# Designing an antibody Fv against a bacterial monooxygenase

Our target was a bacterial monooxygenase, with this sequence: MSLHVVAELRAASGQEDRLRTTLEALIEPSLAEEGAISYQPFVDPNDPRHWVMVEEWTDNDALEAHFRTPHFQHAAKVLEDVLAEPLVVRRLTPA

We started from this Fv, its heavy chain (HC) and light chain (LC) each numbered sequentially: VH: EVQLVESGGGLVQPGGSLRLSCAASGFTVSDYAIHWVRQAPGKGLEWVAYIHPVLSLTSYADSVKGRFTISADTSKNTAYLQMNSLRAEDTAVYYCARGAFGKSGAFAYWGQGTLVTVSS VL: DIQMTQSPSSLSASVGDRVTITCRASQSIDDYLAWYQQKPGKAPKLLIYSATKLESGVPSRFSGSRSGTDFTLTISSLQPEDFATYYCQQSYDTPYTFGQGTKVEIK

This is the structural model for those sequences.
């Protein structure tokens, strides 16, 4: 069955725009990957530093391949500079 | 306080195997890329491998690819370097290292190193 | 692979001298360049990150600069405790290669 993913990101103070731009640039390339079902950023309306990616992949192998893509690896380097704390990735199945 | 402590070094014959450990404290090992860097006696620093456990990413230097395997055990907060088919040129002090956020991947934290000697 | 060409391999200088060490990257690495100091029998110590930024606790006589793919570590007034080997490292892309090192000896 498909794999659901929630990723939580928190920008360092003053890096909110860089985080947003980085996550938005991931949408189209990620949706073009084999095994991508959905890939959508959300932002907390009360905290522009707090972002949540809600994703669906055909399986865990598809998610791991996503992490190896050039577009994700570029984003991951930028994230190390703009995040206040480690990226959290949760793998989920429907209740 | 962030600390990294290597262990598992020793004397081994060519063709042998060793497993090095990098015990982490002051942070959760799965949250960060953990790197191995080695230094042959009297020589410079050579990057060996990294693992980022949350992202399931690994990468290896060409000189060790196919012979070394990096892994992590989150329950023990420890990263490992399994070294197989060891050669004399693998003789080195092996360090583990970690970056810090906002430092462009620079290694802000290093262990003290563990010596591996490959000799008959 | 990105090659880091560090020079000189060694140098001798007197206390108080200005010392300059250079690294050249074989391609653009933006500011993904660090400088480390290593004393005999010790692990490397981060001095400069992001090409120009001074690590906390590092004396202000150390500075880093960048011009394109050329990077420079400067010690403005060499002190006896600065006897060490210095390495640059790129963190732009794997393998995260180091320069060959520069051994600084006090005359």
């Amino acid at each position: 069955m498909s794999l659901h993913v929630v990723a939580e990101l928190r920008a360092a103070s003053g890096q909110e725009d860089r985080l947003r731009t980085t996550l938005e640039a991931l949408i189209e390339p990620s949706l073009a990957e084999e095994g991508a079902i959905s890939y959508q950023p959300f932002v907390d309306p009360n905290d522009p530093r707090h972002w949540v990616m809600v994703e669906e992949w055909t399986d865990n192998d598809a998610l791991e391949a996503h992490f190896r893509t050039p577009h994700f690896q570029h984003a991951a380097k930028v994230l190390e500079d703009v995040l206040a704390e480690p990226l959290v990735v949760r793998r989920l199945t429907p209740a | 306080e962030v600390q990294l402590v290597e262990s598992g070094g020793g004397l081994v014959q060519p063709g042998g195997s060793l497993r090095l450990s990098c015990a982490a404290s002051g942070f959760t090992v799965s949250d960060y890329a953990i790197h191995w860097v080695r230094q042959a006696p009297g020589k410079g620093l050579e990057w060996v491998a990294y693992i980022h456990p949350v992202l399931s990413l690994t990468s290896y230097a060409d000189s060790v690819k196919g012979r070394f395997t990096i892994s992590a055990d989150t329950s023990k907060n420890t990263a490992y370097l399994q070294m197989n088919s060891l050669r004399a040129e693998d003789t080195a002090v092996y360090y583990c290292a970690r970056g810090a956020f906002g430092k462009s991947g620079a290694f802000a934290y290093w262990g003290q190193g563990t010596l591996v000697t490959v000799s008959s | 692979d990105i090659q880091m060409t560090q020079s000189p391999s060694s140098l001798s200088a007197s206390v108080g001298d200005r010392v300059t060490i250079t690294c050249r990257a074989s391609q653009s690495i933006d500011d993904y360049l660090a400088w480390y100091q290593q004393k005999p029998g010790k692990a490397p110590k981060l001095l400069i990150y992001s090409a120009t930024k001074l690590e906390s606790g590092v004396p202000s006589r150390f500075s880093g600069s960048r011009s394109g793919t050329d990077f420079t570590l400067t010690i403005s007034s060499l002190q006896p405790e600065d006897f060490a080997t210095y390495y640059c490292q790129q963190s732009y892309d794997t393998p995260y290669t180091f320069g060959q090192g520069t051994k600084v000896e006090i005359k």

Every structure and binding outcome here was a prediction from a modelled interface, not a measurement.

## HC L55Q + LC Y92T

We began with HC L55Q + LC Y92T. HC L55 rested against target F67 and F72, while LC Y92 hydrogen-bonded through its backbone to target K77. It would seem that the pair left predicted affinity far lower. The complex could not be modelled reliably, so we had no new contacts to read. A polar glutamine may have suited those two aromatic rings poorly. The starting design remained our template, the best design so far.

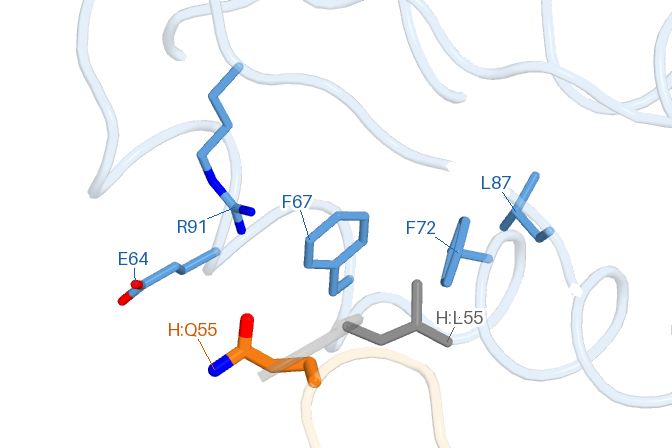
HC L55Q near target F67 and F72, with the old side chain gray, the new one orange and target residues blue. In every panel, a dashed line is a polar contact in that particular model; the text follows the consensus of the predictions, so the two can differ.

## HC F101W + HC S104F

This variant enlarged two residues in CDR-H3. HC F101 lay against target E80, E85 and P86, and the backbone of HC S104 hydrogen-bonded to target D81. The predicted outcome was a large loss of binding. Again no trustworthy arrangement emerged. Perhaps the loop had no room for one or both rings, and we kept neither.

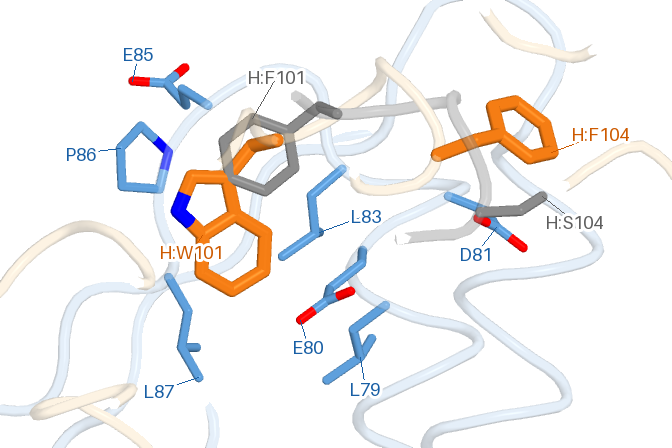
HC F101W + HC S104F beside target E80, D81, E85 and P86.

## HC L55F + HC G102S

Here we examined substitutions at HC L55, the neighbor of target F67 and F72, and HC G102, which shared a backbone-to-backbone hydrogen bond with target E80. Predicted binding was diminished, so the template stood. Yet the phenylalanine also reached target L87, the serine added a bond to the backbone of target D81, and LC Y32 met target K77. The loss of the hydrogen bond from HC S56 to target E64 suggested that the larger ring might have displaced CDR-H2.

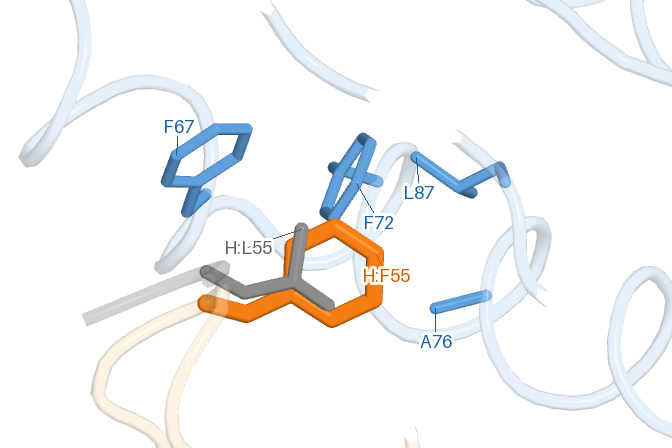
HC L55F among target F67, F72 and L87.

## HC D31N + LC Y92M

Next came substitutions at HC D31, which touched target P86, and LC Y92, with its backbone bond to target K77. Computed binding strength seemed about level with the template, which we retained. Both contacts survived, suggesting that neither the aspartate's charge nor the tyrosine's ring was essential. A backbone hydrogen bond can often outlast a change of side chain.

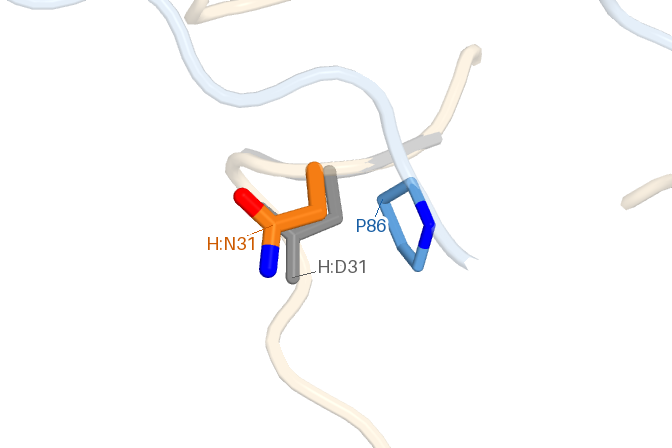
HC D31N next to target P86.

## HC P53R + HC G99I

What about HC P53 and HC G99, neither of which had a lasting contact with the target? Our calculations indicated that arginine and isoleucine there favored complex formation, and this variant became the template. The new residues made no lasting contact either, but LC Y32 now leaned on target K77, and the backbone of LC S91 hydrogen-bonded to that lysine. The benefit was probably indirect, perhaps through loop shape, and we could not assign it to either substitution.

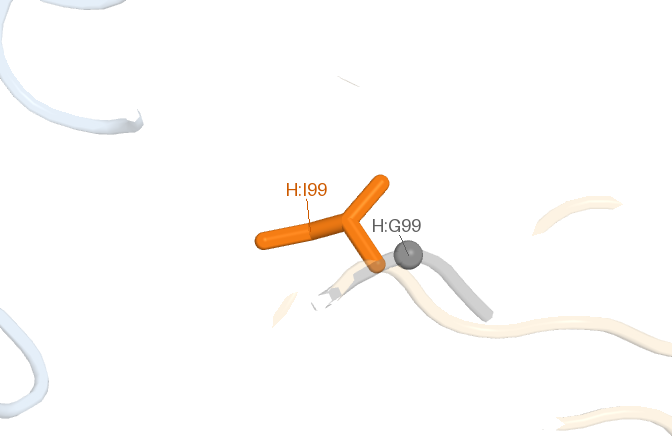
HC G99I, with no target residue near enough to be drawn.

## HC F101V + LC Y32D

In the new template, HC F101 covered target E80, L83, E85 and P86, while LC Y32 touched target K77 and hydrogen-bonded to D81. It would seem that valine and aspartate in their places left predicted affinity far lower, and we dropped both. The valine only grazed target E80 and L83. The aspartate formed a salt bridge with target K77 but sat close to D81, so lost packing and charge repulsion were both plausible causes.

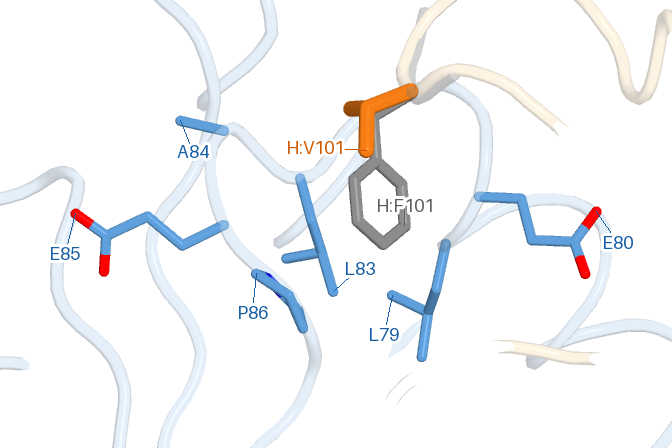
HC F101V facing target E80, L83, E85 and P86.

## HC F101L + LC Y96H

This variant put leucine at HC F101, over the same four target residues, and histidine at LC Y96, which only brushed target K77. The predicted outcome was a gain in binding, and both substitutions entered the template. The leucine held on to target E80, E85 and P86, whereas the histidine had no persistent target contact. An aromatic ring was apparently unnecessary at HC 101, though the contacts did not explain the gain.

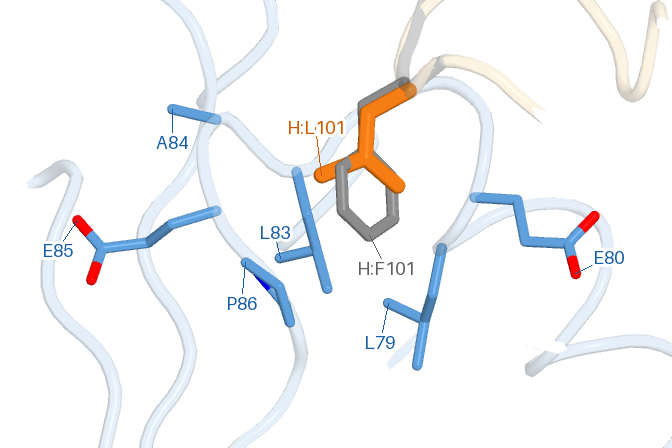
HC F101L alongside target E80, E85 and P86.

## LC Y32R

Here we examined LC Y32R alone, replacing a tyrosine that lay against target K77. Predicted binding was enhanced, and the arginine was carried forward. It preserved that contact and added salt bridges to target E80 and D81, although HC L57 lost touch with target R68. With only one substitution, the credit was clear. The likely reason was that a long, positive side chain could reach past the lysine to both acids.

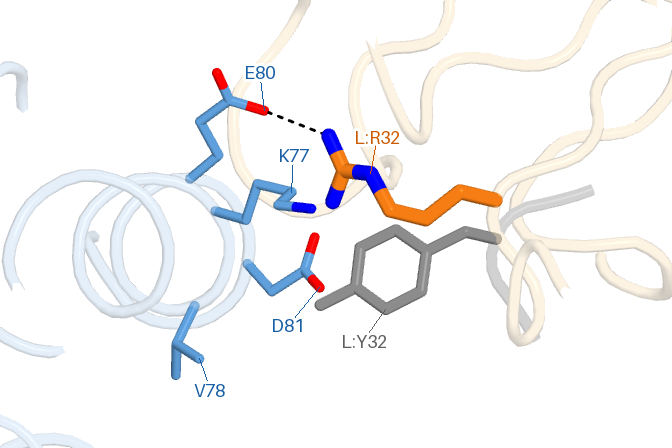
LC Y32R with target K77, E80 and D81.

## HC S56T + LC Y92D

We then turned to HC S56, which touched and hydrogen-bonded to target E64, and LC Y92, whose backbone still bonded to target K77. With threonine and aspartate there, computed binding strength seemed higher than for the template, so this variant took its place. The threonine stayed against target E64 without the hydrogen bond. The aspartate kept the backbone bond and added a salt bridge to target K77, a plausible source of the gain, though it was never tested alone.

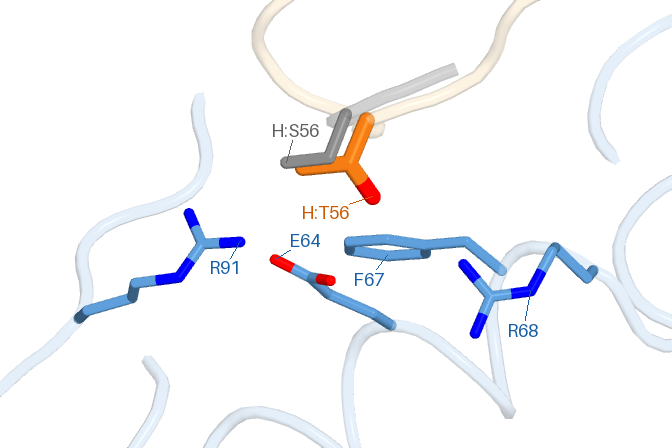
HC S56T near target E64, F67 and R68.

## HC L55V + HC T56R

These substitutions fell side by side in CDR-H2, where HC L55 met target F67 and F72 and HC T56 met target E64. Our calculations indicated that they strongly disfavored complex formation, and the template was unchanged. The valine still touched both rings. The arginine gained a salt bridge to target E64 but also approached target R91. Repulsion there, or a looser fit from the shorter valine, may have outweighed the new bridge.

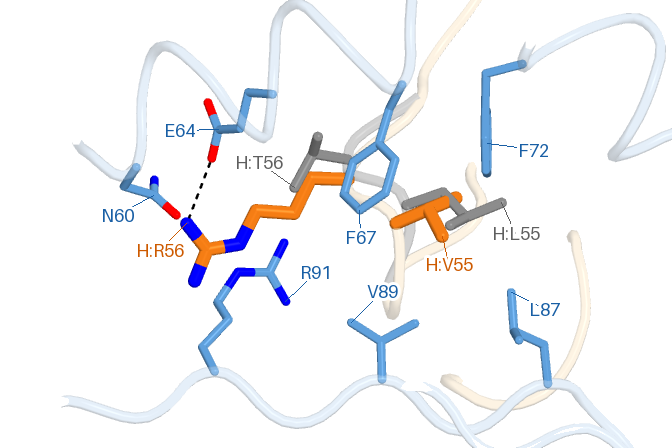
HC L55V + HC T56R among target E64, F67, F72 and R91.

## HC D31V + HC S104R

Before these substitutions, HC D31 sat against target P86 and HC S104 made its backbone bond to target D81. It would seem that the pair left modelled affinity much lower, so we set it aside. The valine maintained the proline contact. The arginine traded the backbone bond for packing and a salt bridge with target D81, while coming near target R18. As before, an attractive charge pair may have been undone by a neighboring like charge.

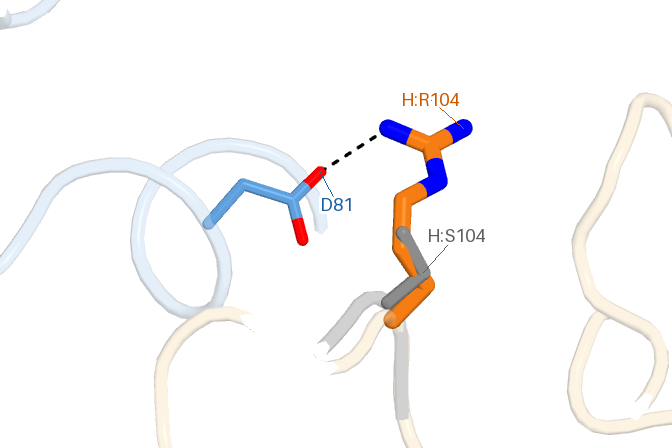
HC S104R beside target D81.

## HC Y32D + HC G105P

This variant altered HC Y32, another partner of target P86, and HC G105, which skimmed target E80 and D81. The computed outcome was a large loss of binding, and neither substitution was kept. The aspartate had no stable contact. The proline settled against target E80 and HC S104 gained a hydrogen bond to target D81, but HC L101 lost its hold on E80. Removing the tyrosine ring or stiffening CDR-H3 could each have been costly.

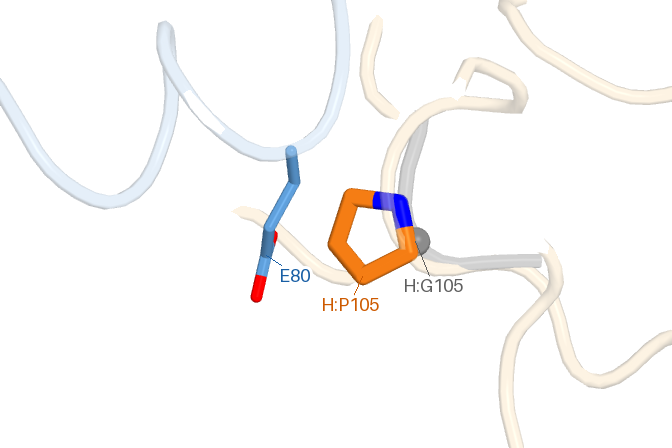
HC G105P next to target E80.

## HC L101I + LC R32W

Here we examined replacements for HC L101, which lay over target E80, E85 and P86, and LC R32, which touched target K77 and bridged to E80 and D81. Predicted binding was greatly diminished, leaving the template in place. The isoleucine exchanged target E80 for L83. The tryptophan contacted target K77 and D81 but could form no salt bridges, and LC D92 lost its backbone bond to K77. The weakened polar network probably contributed.

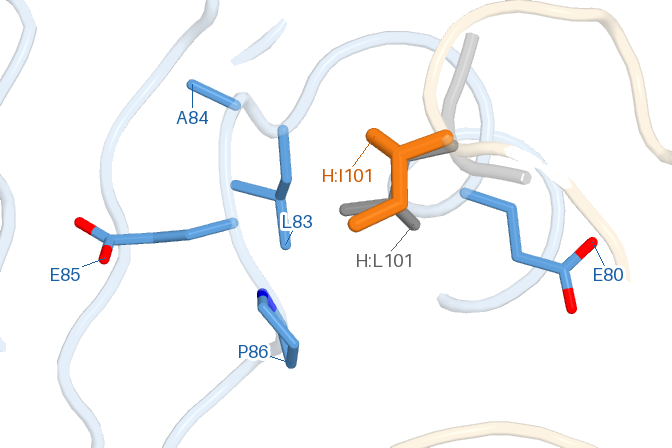
HC L101I facing target E80, L83, E85 and P86.

## HC L57I + HC L101Y

In the template, HC L57 was again nestled against both F67 and R68 of the target, and HC L101 spanned target E80, E85 and P86. With isoleucine and tyrosine there, predicted binding strength seemed lower than for the template, which we kept. The isoleucine made only glancing contact with target F67 and Q73. The tyrosine shifted from target E80 to L83, while HC S104 gained a hydrogen bond to target D81. Shape, as well as hydrophobicity, appeared to matter.

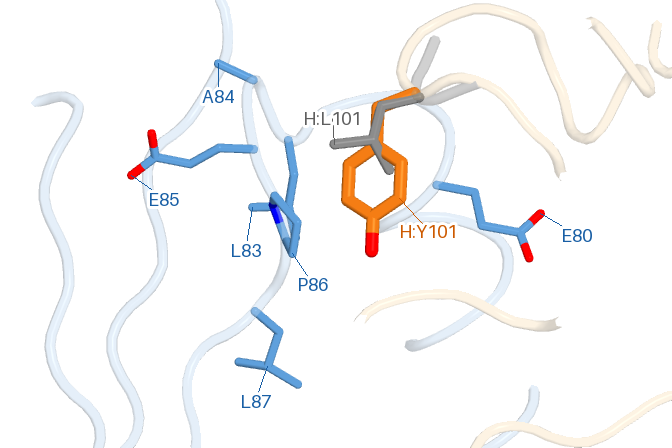
HC L101Y alongside target E80, L83, E85 and P86.

## HC L55A + HC T56S

This pair shortened HC L55, set against target F67 and F72, and restored the original serine at HC T56, beside target E64. Our calculations indicated that it heavily disfavored complex formation, and it went no further. The serine recovered its hydrogen bond to target E64, but the alanine reached only F67. Since serine had served in earlier templates, the missing hydrophobic bulk was the likelier main cause.

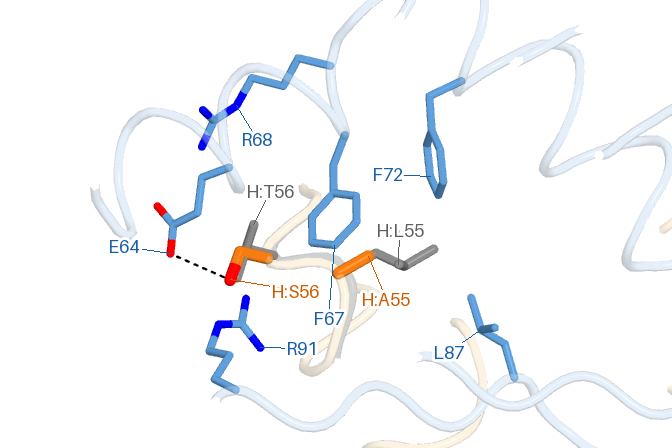
HC L55A + HC T56S near target E64, F67 and F72.

## HC L55F + HC S104N

Phenylalanine returned at HC L55, the partner of target F67 and F72, now with asparagine at HC S104, whose backbone bonded to target D81. It would seem that they left predicted affinity lower, so the template stayed. Both kept their contacts, with the phenylalanine adding target L87 and the asparagine pressing against D81. However, LC R32 lost both salt bridges, suggesting that local gains came at a price elsewhere.

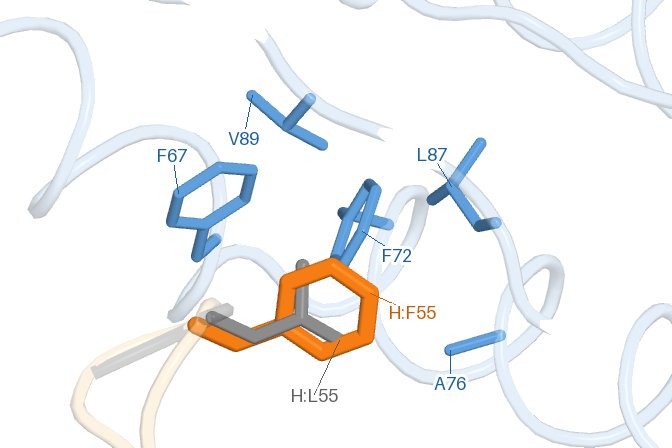
HC L55F with target F67, F72, L87 and V89.

## HC L57Q + HC S104I

These substitutions replaced HC L57, lying against target F67 and R68, and HC S104, with its backbone bond to target D81. The predicted outcome was a steep loss of binding, and we discarded both. The glutamine exchanged packing for a hydrogen bond to the backbone of target F67, while the isoleucine touched D81 without bonding to it. HC L101 slipped off target E80, and the salt bridges from LC R32 to target E80 and LC D92 to target K77 disappeared. The disturbance seemed to have spread across the interface.

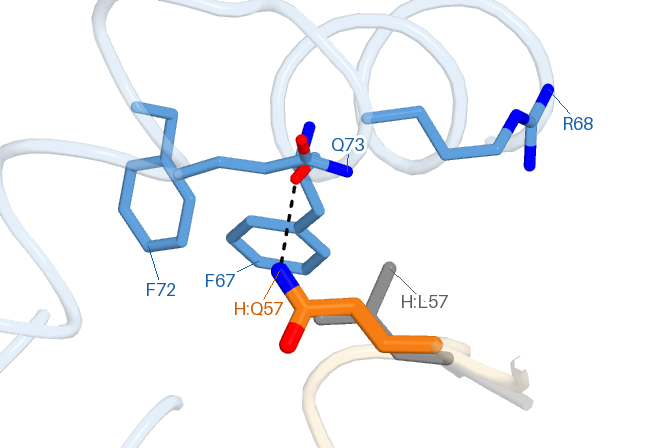
HC L57Q beside target F67, R68 and Q73.

## HC D31S + LC R32F

Here we examined substitutions at HC D31, next to target P86, and LC R32, which lay along target K77 and paired with E80 and D81. Predicted binding was diminished, and the template held. The serine still touched the proline, but the phenylalanine retained only the lysine contact. The missing salt bridges were the likely reason, consistent with the earlier gain from arginine alone.

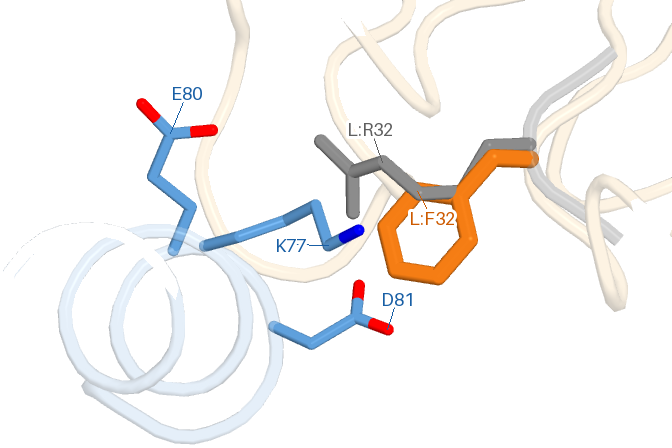
LC R32F facing target K77, E80 and D81.

## What this target wanted from a binder

The best design carried HC P53R + HC S56T + HC G99I + HC F101L + LC Y32R + LC Y92D + LC Y96H. It was predicted to bind far better than the starting Fv, with a confidently modelled interface.

Its sequence was: VH: EVQLVESGGGLVQPGGSLRLSCAASGFTVSDYAIHWVRQAPGKGLEWVAYIHRVLTLTSYADSVKGRFTISADTSKNTAYLQMNSLRAEDTAVYYCARIALGKSGAFAYWGQGTLVTVSS VL: DIQMTQSPSSLSASVGDRVTITCRASQSIDDRLAWYQQKPGKAPKLLIYSATKLESGVPSRFSGSRSGTDFTLTISSLQPEDFATYYCQQSDDTPHTFGQGTKVEIK

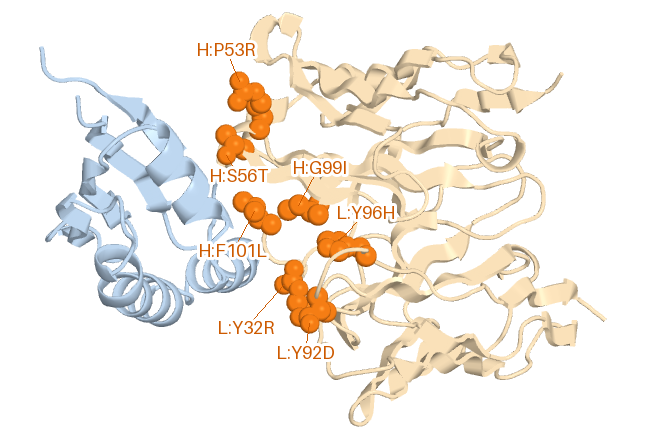
The whole final complex, with the target pale blue, the binder pale orange and side chains that differ from the start as orange spheres.

So what did the predictions favor? First, they favored complementary charges, with arginine at LC 32 for target E80 and D81, and aspartate at LC 92 for target K77. Only the arginine was tested in isolation.

Second, they favored medium-sized hydrophobic side chains: leucine at HC 55 against target F67 and F72, at HC 57 against F67 and R68, and at HC 101 over E80, E85 and P86. Around these, HC V54 met target V89, HC T56 met target E64, and HC D31 and HC Y32 met target P86.

Third, they favored keeping HC G102 and HC S104 small, their backbones bonded to target E80 and D81. Residues without steady target contact mattered too, as HC P53R + HC G99I suggested.

The predictions argued against shrinking, enlarging or adding polarity at HC 55, adding bulk at HC 104, giving up the arginine at LC 32, and placing a charge near a like charge on the target. Those cautions came from paired substitutions, so they remained inferences. Repeatedly, though, a new contact failed to improve predicted binding when it came with repulsion or broke the interactions around it.